Biochemist: Which surface does the binder cover? The target is a DUF4145 domain-containing protein from a Candidatus Bathyarchaeota archaeon.

Target sequence: MNYAKRYKTSLLSRGLSFSELQSQIREYDQLPPEGYKADIKTMNLFNIRYILEKEARRIYSFYNEDTRKSLFPMTIALHNLGIIDRTAFDSLGEVSAITNRAIHGEPINEKQYTWAYDVGFNLITYLRMIKPTVNE

Our starting minibinder, the first baseline: MLYKDLSPEERAEMRKEMKRKMKEAFRNGGDFDPILEEFGLPPVDVNPERLKNDRDFDYKFDDIVEYFDDLYN

Structural biologist: The site is a mostly helical face with adjoining loops, mixing hydrophobic and charged residues. All structures and binding effects here are computed estimates, which experiments would have to confirm.

Biochemist: The first step mutates binder helix 3 with R55F. How well does that bind?

Structural biologist: The starting design has no reliable placement, so R55 has no assignable partner. Binding is predicted to be poorer. The variant also lacks a dependable pose, leaving no contacts to explain why. We keep the baseline.

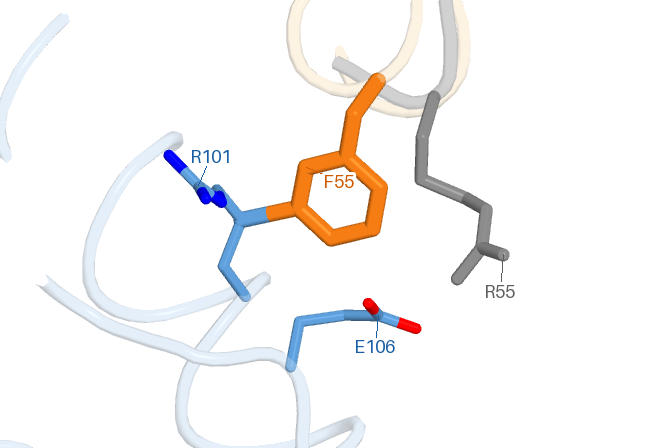
R55F near target R101 and E106, with the old side chain gray, the new one orange and target residues blue. These views use one predicted model apiece and draw its polar contacts as dashes; the description keeps to bonds found in a majority of the models.

Biochemist: Suppose it acquires V44A in a loop and E66I in helix 3, neither original residue having known contacts. Which way does binding move?

Structural biologist: Downward, in the prediction. The placement stays uncertain and offers no explanation, and both mutations are dropped.

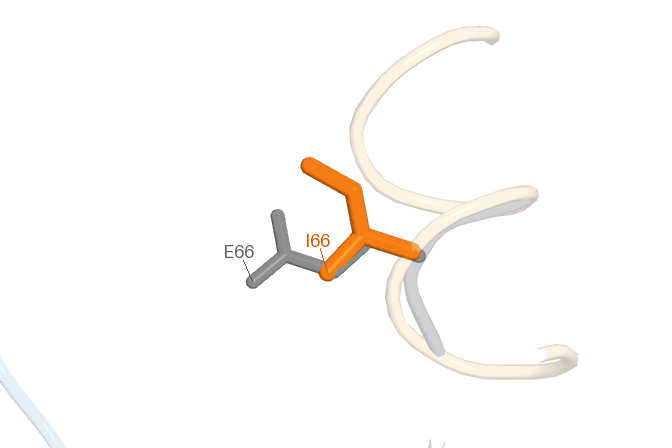
E66I, with the old binder superposed on the new pose and no target residue near enough to draw.

Biochemist: What follows from D45Y in the loop and Y67F in helix 3, again without established partners?

Structural biologist: Reduced predicted binding. They remove a charge and a hydroxyl, but without a trustworthy pose I cannot say which matters. Neither stays.

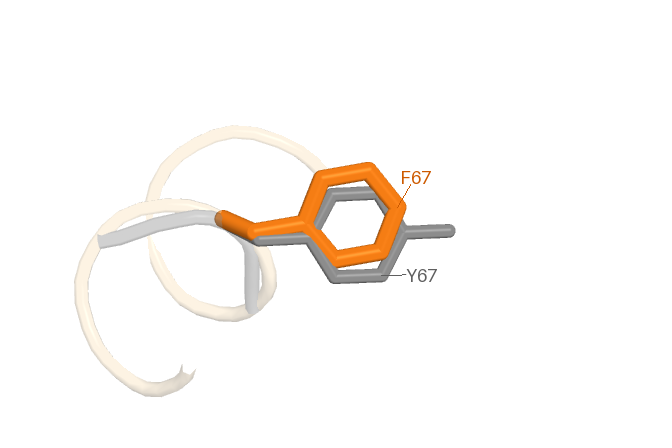
Y67F, with the old binder overlaid on the new pose and no target residue within drawing range.

Biochemist: Do V44I and R50I, at loop positions with no defined contacts, give tighter binding?

Structural biologist: Yes, the model says so, and a credible pose emerges. I44 rests against target I76, and I50 against target D90, G93 and E94. Added hydrophobic surface may anchor the loop, though the credit is shared. This becomes the baseline.

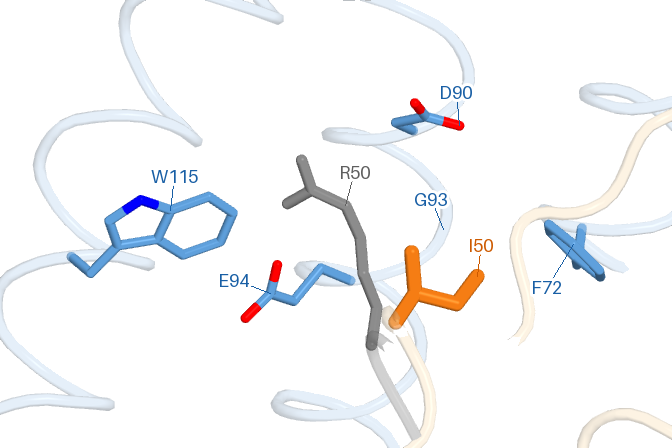
R50I beside target F72, D90, G93 and E94.

Biochemist: Binder loop residue K52 forms a salt bridge with target E94, and R55 with target E106. Should K52Y with R55S bind worse?

Structural biologist: No, it should bind far better, by prediction. Y52 hydrogen-bonds to E94 and lies against target E94, I98 and Q112, while S55 hydrogen-bonds to E106. Broader packing with polar contacts retained may outweigh the lost salt bridges, even though binder D45 also loses bonds to target H79 and R86. Both mutations carry forward.

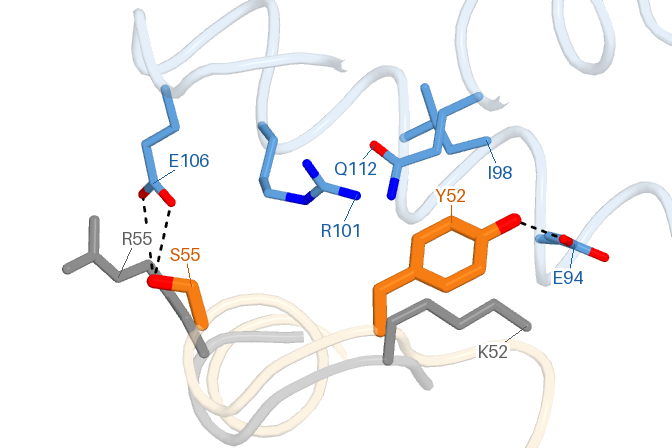
K52Y and R55S among target E94, I98, R101, E106 and Q112.

Biochemist: Y52 has those contacts, and binder E66 hydrogen-bonds to target S70, including its backbone, and touches target P73. Does Y52W with E66Q favor binding?

Structural biologist: The prediction strongly disfavors it, so both go. Yet the replacements keep the same partners, and a few contacts appear elsewhere. The contacts do not explain this loss.

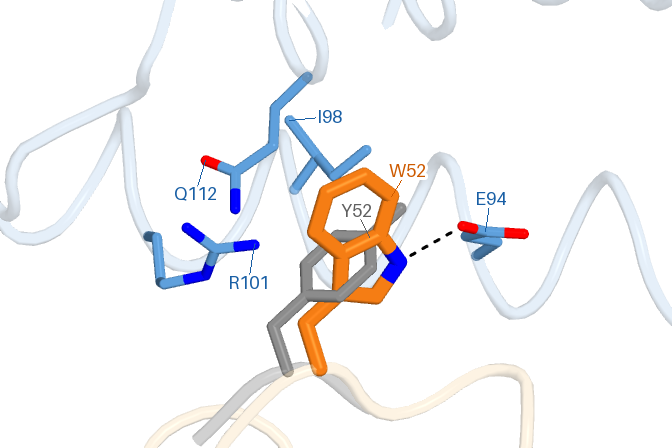
Y52W with target E94, I98, R101 and Q112.

Biochemist: In helix 3, K60 touches target F72 and hydrogen-bonds to target S96 and the G93 backbone. Y67 covers target P73, I76 and A77 and hydrogen-bonds to N80. How does K60E with Y67R bind?

Structural biologist: Probably far less well, as modelled, with no reliable pose left. Both put new charges beside hydrophobic surface, and either could be responsible. The baseline stands.

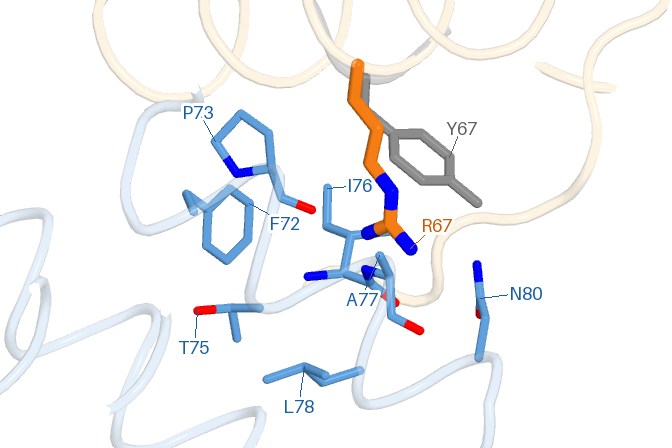
Y67R, with the variant overlaid on the earlier pose, near target P73, I76, A77 and N80.

Biochemist: If the same two residues, with the same partners, undergo K60Y and Y67W, where does binding go?

Structural biologist: Sharply downward in the model, and the placement becomes uncertain. Bulkier rings may crowd this surface, though I cannot separate their effects. Neither is kept.

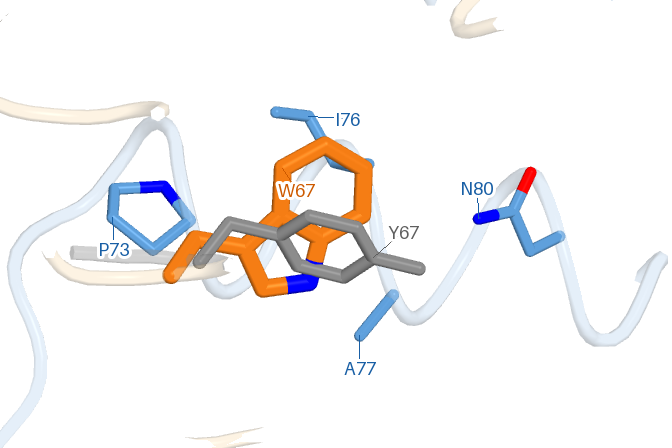
Y67W, with the variant superposed on the earlier pose, beside target P73, I76, A77 and N80.

Biochemist: Binder I50 touches target G93 and E94, while Y52 meets E94, I98 and Q112. What is the consequence of I50L with Y52R?

Structural biologist: Reduced computed binding, so we discard them. L50 touches target D90 and E94 but not G93. R52 forms a salt bridge with E94 and gives up the ring's packing, which a charge pair may not replace.

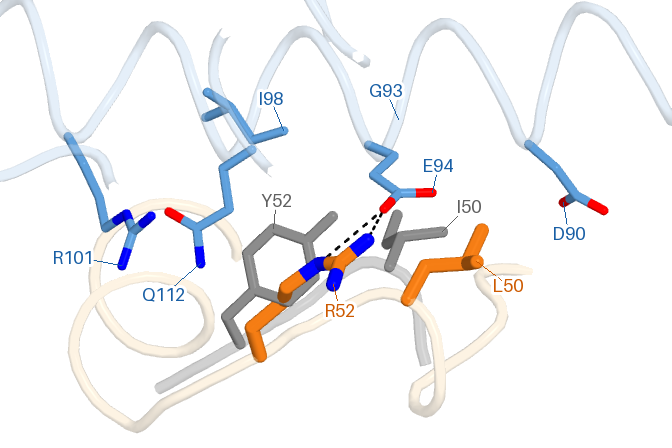
I50L and Y52R near target D90, G93, E94, I98 and Q112.

Biochemist: Does E66R alone, replacing the glutamate at target S70 and P73, bind more tightly?

Structural biologist: No, predicted binding is much weaker, and we retain E66. Arginine only grazes S70, losing the hydrogen bonds and the P73 contact. Binder D63 picks up a bond to S70, apparently too little compensation. Nearby target R68 and K69 may also disfavor a positive charge.

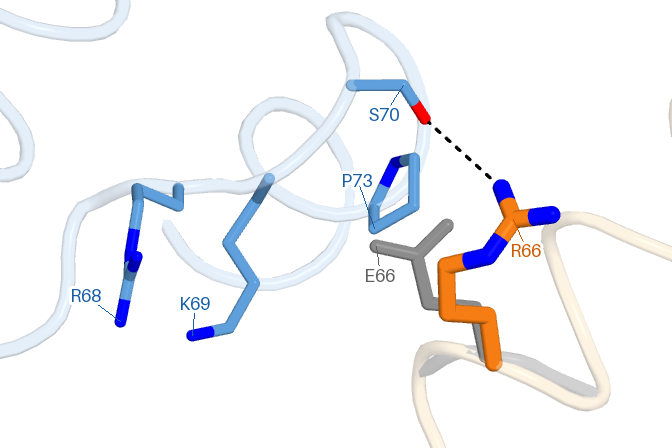
E66R beside target R68, K69, S70 and P73.

Biochemist: Binder N53, in the loop, just brushes target R101. Y59, in helix 3, lies against target N100, H104 and E106 and hydrogen-bonds to E106. Should N53Y with Y59W bind worse?

Structural biologist: Yes, far worse by prediction, with no dependable pose. Tryptophan lacks tyrosine's hydroxyl and needs more room, but N53Y could also contribute. Both are set aside.

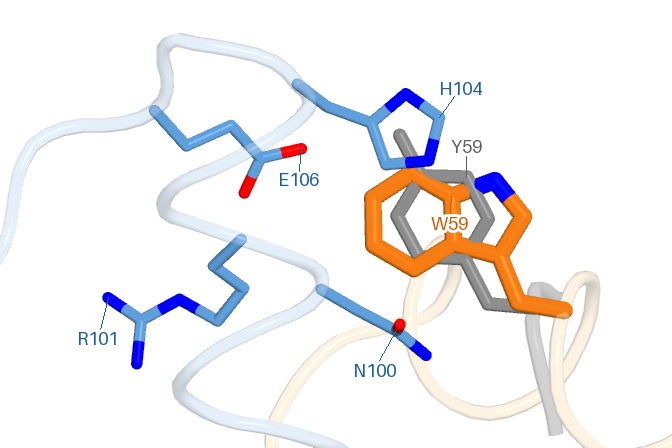
Y59W near target N100, R101, H104 and E106.

Biochemist: In the binder loop, I50 sits on target G93 and E94, and L51 grazes target A97. Is I50H with L51M favorable?

Structural biologist: It is strongly disfavored in the calculation, and the pose becomes unreliable. A polar ring may fit poorly over G93, though the methionine's role is unresolved. The baseline holds.

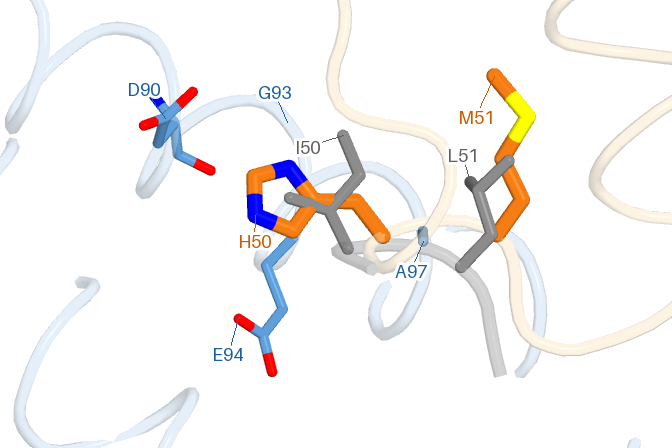
I50H and L51M with target D90, G93, E94 and A97.

Biochemist: K60 touches target F72 and hydrogen-bonds to G93 and S96. How well does the binder do with K60M?

Structural biologist: Probably better, the model indicates. Methionine keeps only the F72 contact. A flexible, uncharged chain may suit that ring while avoiding the cost of partly burying lysine's charge. K60M joins the baseline.

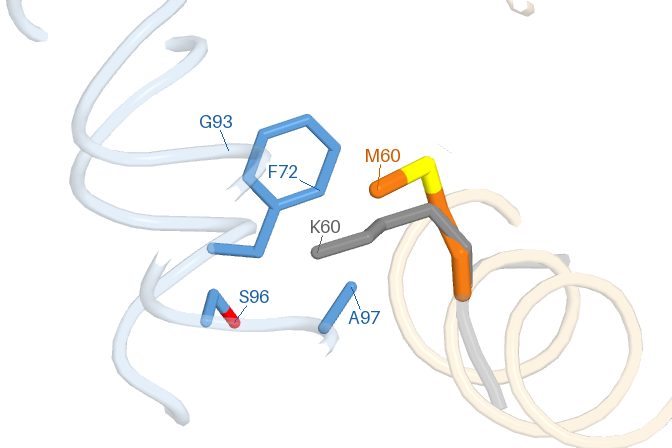
K60M beside target F72, G93, S96 and A97.

Biochemist: Binder D56, in helix 3, touches target A97 and forms a salt bridge with target R101. E66 still holds S70. Which direction would D56N with E66D take binding?

Structural biologist: Steeply downward, as computed, with no convincing placement. Though conservative, one mutation removes the charge facing R101 and the other shortens the reach toward S70. Either might matter, and neither stays.

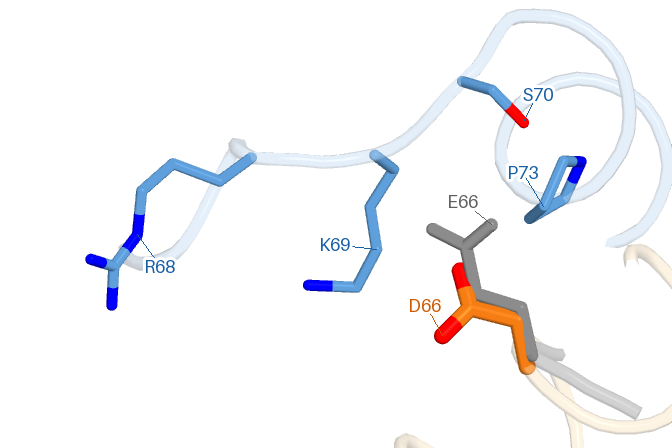
E66D near target R68, K69, S70 and P73.

Biochemist: The binder's D45 backbone hydrogen-bonds to target R86, and Y59 now contacts target N100, R101, H104 and E106. What comes of D45K with Y59R?

Structural biologist: Reduced predicted binding, so both are dropped. K45 keeps the backbone bond, and R59 touches N100 and H104 and forms a salt bridge with E106. However, binder D56 ends up near the like-charged E106, S55 loses its hydrogen bond, and Y52 loses packing against E94 and I98. Those shifts may outweigh the bridge.

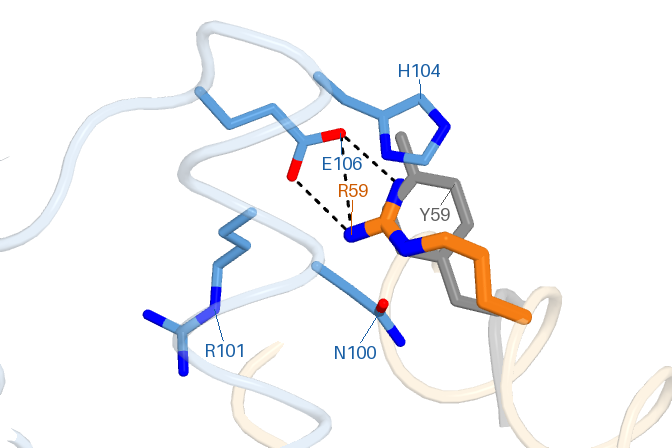
Y59R, from the variant with D45K, among target N100, R101, H104 and E106.

Biochemist: Does Y59R bind more tightly than the baseline when paired with R27E, at a helix 1 position without steady target contact?

Structural biologist: No, modelled binding is weaker, and neither is kept. E27 finds no lasting partner. R59 again bridges to E106, D56 approaches that acid, and Y52 loses packing. The repetition suggests Y59R is responsible, though it is never tried alone.

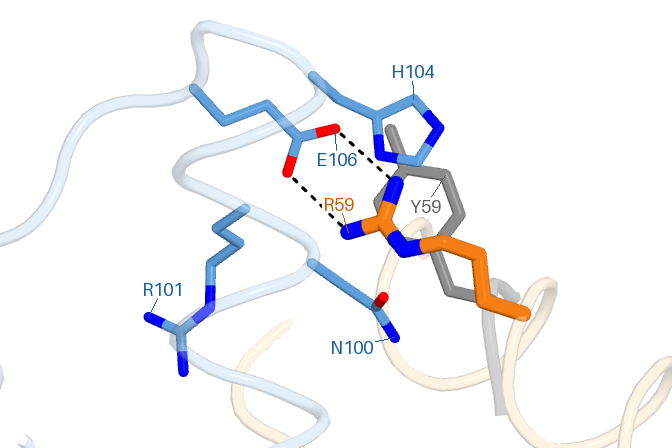
Y59R, from the variant with R27E, beside target N100, R101, H104 and E106.

Biochemist: In helix 3, M60 touches target F72, and D63 touches F72 and P73. Should M60Y with D63R bind worse?

Structural biologist: Yes, far worse in the prediction, without a reliable pose. Both add bulk around F72, so crowding is plausible. We keep M60 and D63.

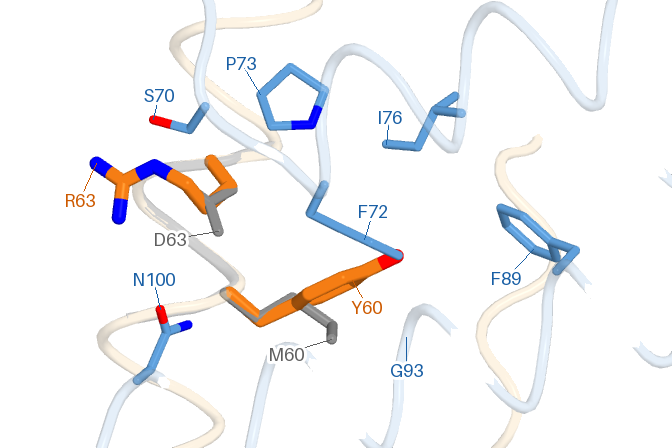
M60Y and D63R, with the variant overlaid on the earlier pose, near target S70, F72, P73 and G93.

Biochemist: Binder I50 rests on target G93 and E94, and binder N73, in a loop, has no steady partner. Does I50V with N73S favor binding?

Structural biologist: It does in the model, and both are kept. V50 touches target D90 as well as G93 and E94, while S73 stays without a regular contact. The smaller branched chain may sit more snugly, but its effect is not isolated.

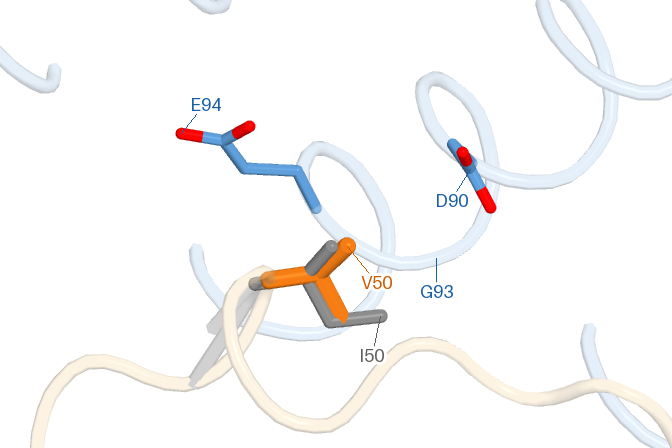
I50V against target D90, G93 and E94.

Biochemist: Which design is best overall?

Structural biologist: That one, with V44I, R50V, K52Y, R55S, K60M and N73S relative to the start. It has a confidently modelled interface and far better predicted binding.

Final sequence: MLYKDLSPEERAEMRKEMKRKMKEAFRNGGDFDPILEEFGLPPIDVNPEVLYNDSDFDYMFDDIVEYFDDLYS

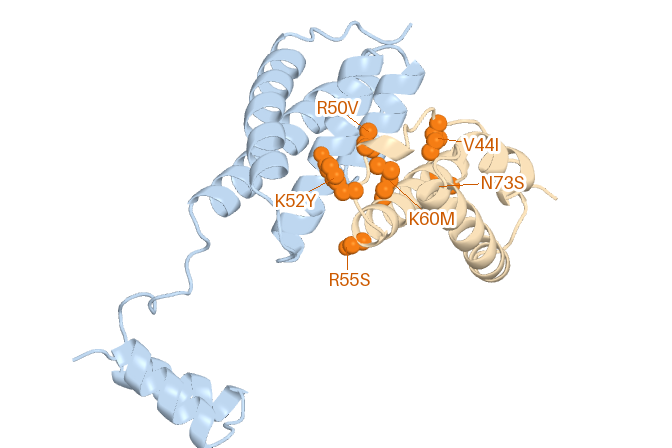
The whole final complex, with the target pale blue, the binder pale orange and side chains differing from the start as orange spheres.

Biochemist: So what does this target want from a binder?

Structural biologist: In the binder's loop, the predictions favor hydrophobic side chains: I44 on target I76, V46 on F72 and F89, and a small branched residue at 50 over G93. Tyrosine at 52 supplies both packing and a hydrogen bond to target E94.

Along binder helix 3, they favor S55 and Y59 bonding to target E106, D56 pairing with R101, and methionine at 60 against F72. Further along, binder D63 meets target F72 and P73, E66 bonds to S70, and Y67 spans P73, I76 and A77 while bonding to N80. Binder D70 pairs with target K69, though it lies near the like-charged target D66.

The clearest thing to avoid is arginine at binder position 66. With less certainty, since these mutations come in pairs, the predictions also discourage tyrosine at 60 and swapping the tyrosines at 52, 59 and 67 for tryptophan or arginine. On this surface, a new salt bridge seems a poor trade for a well-seated ring.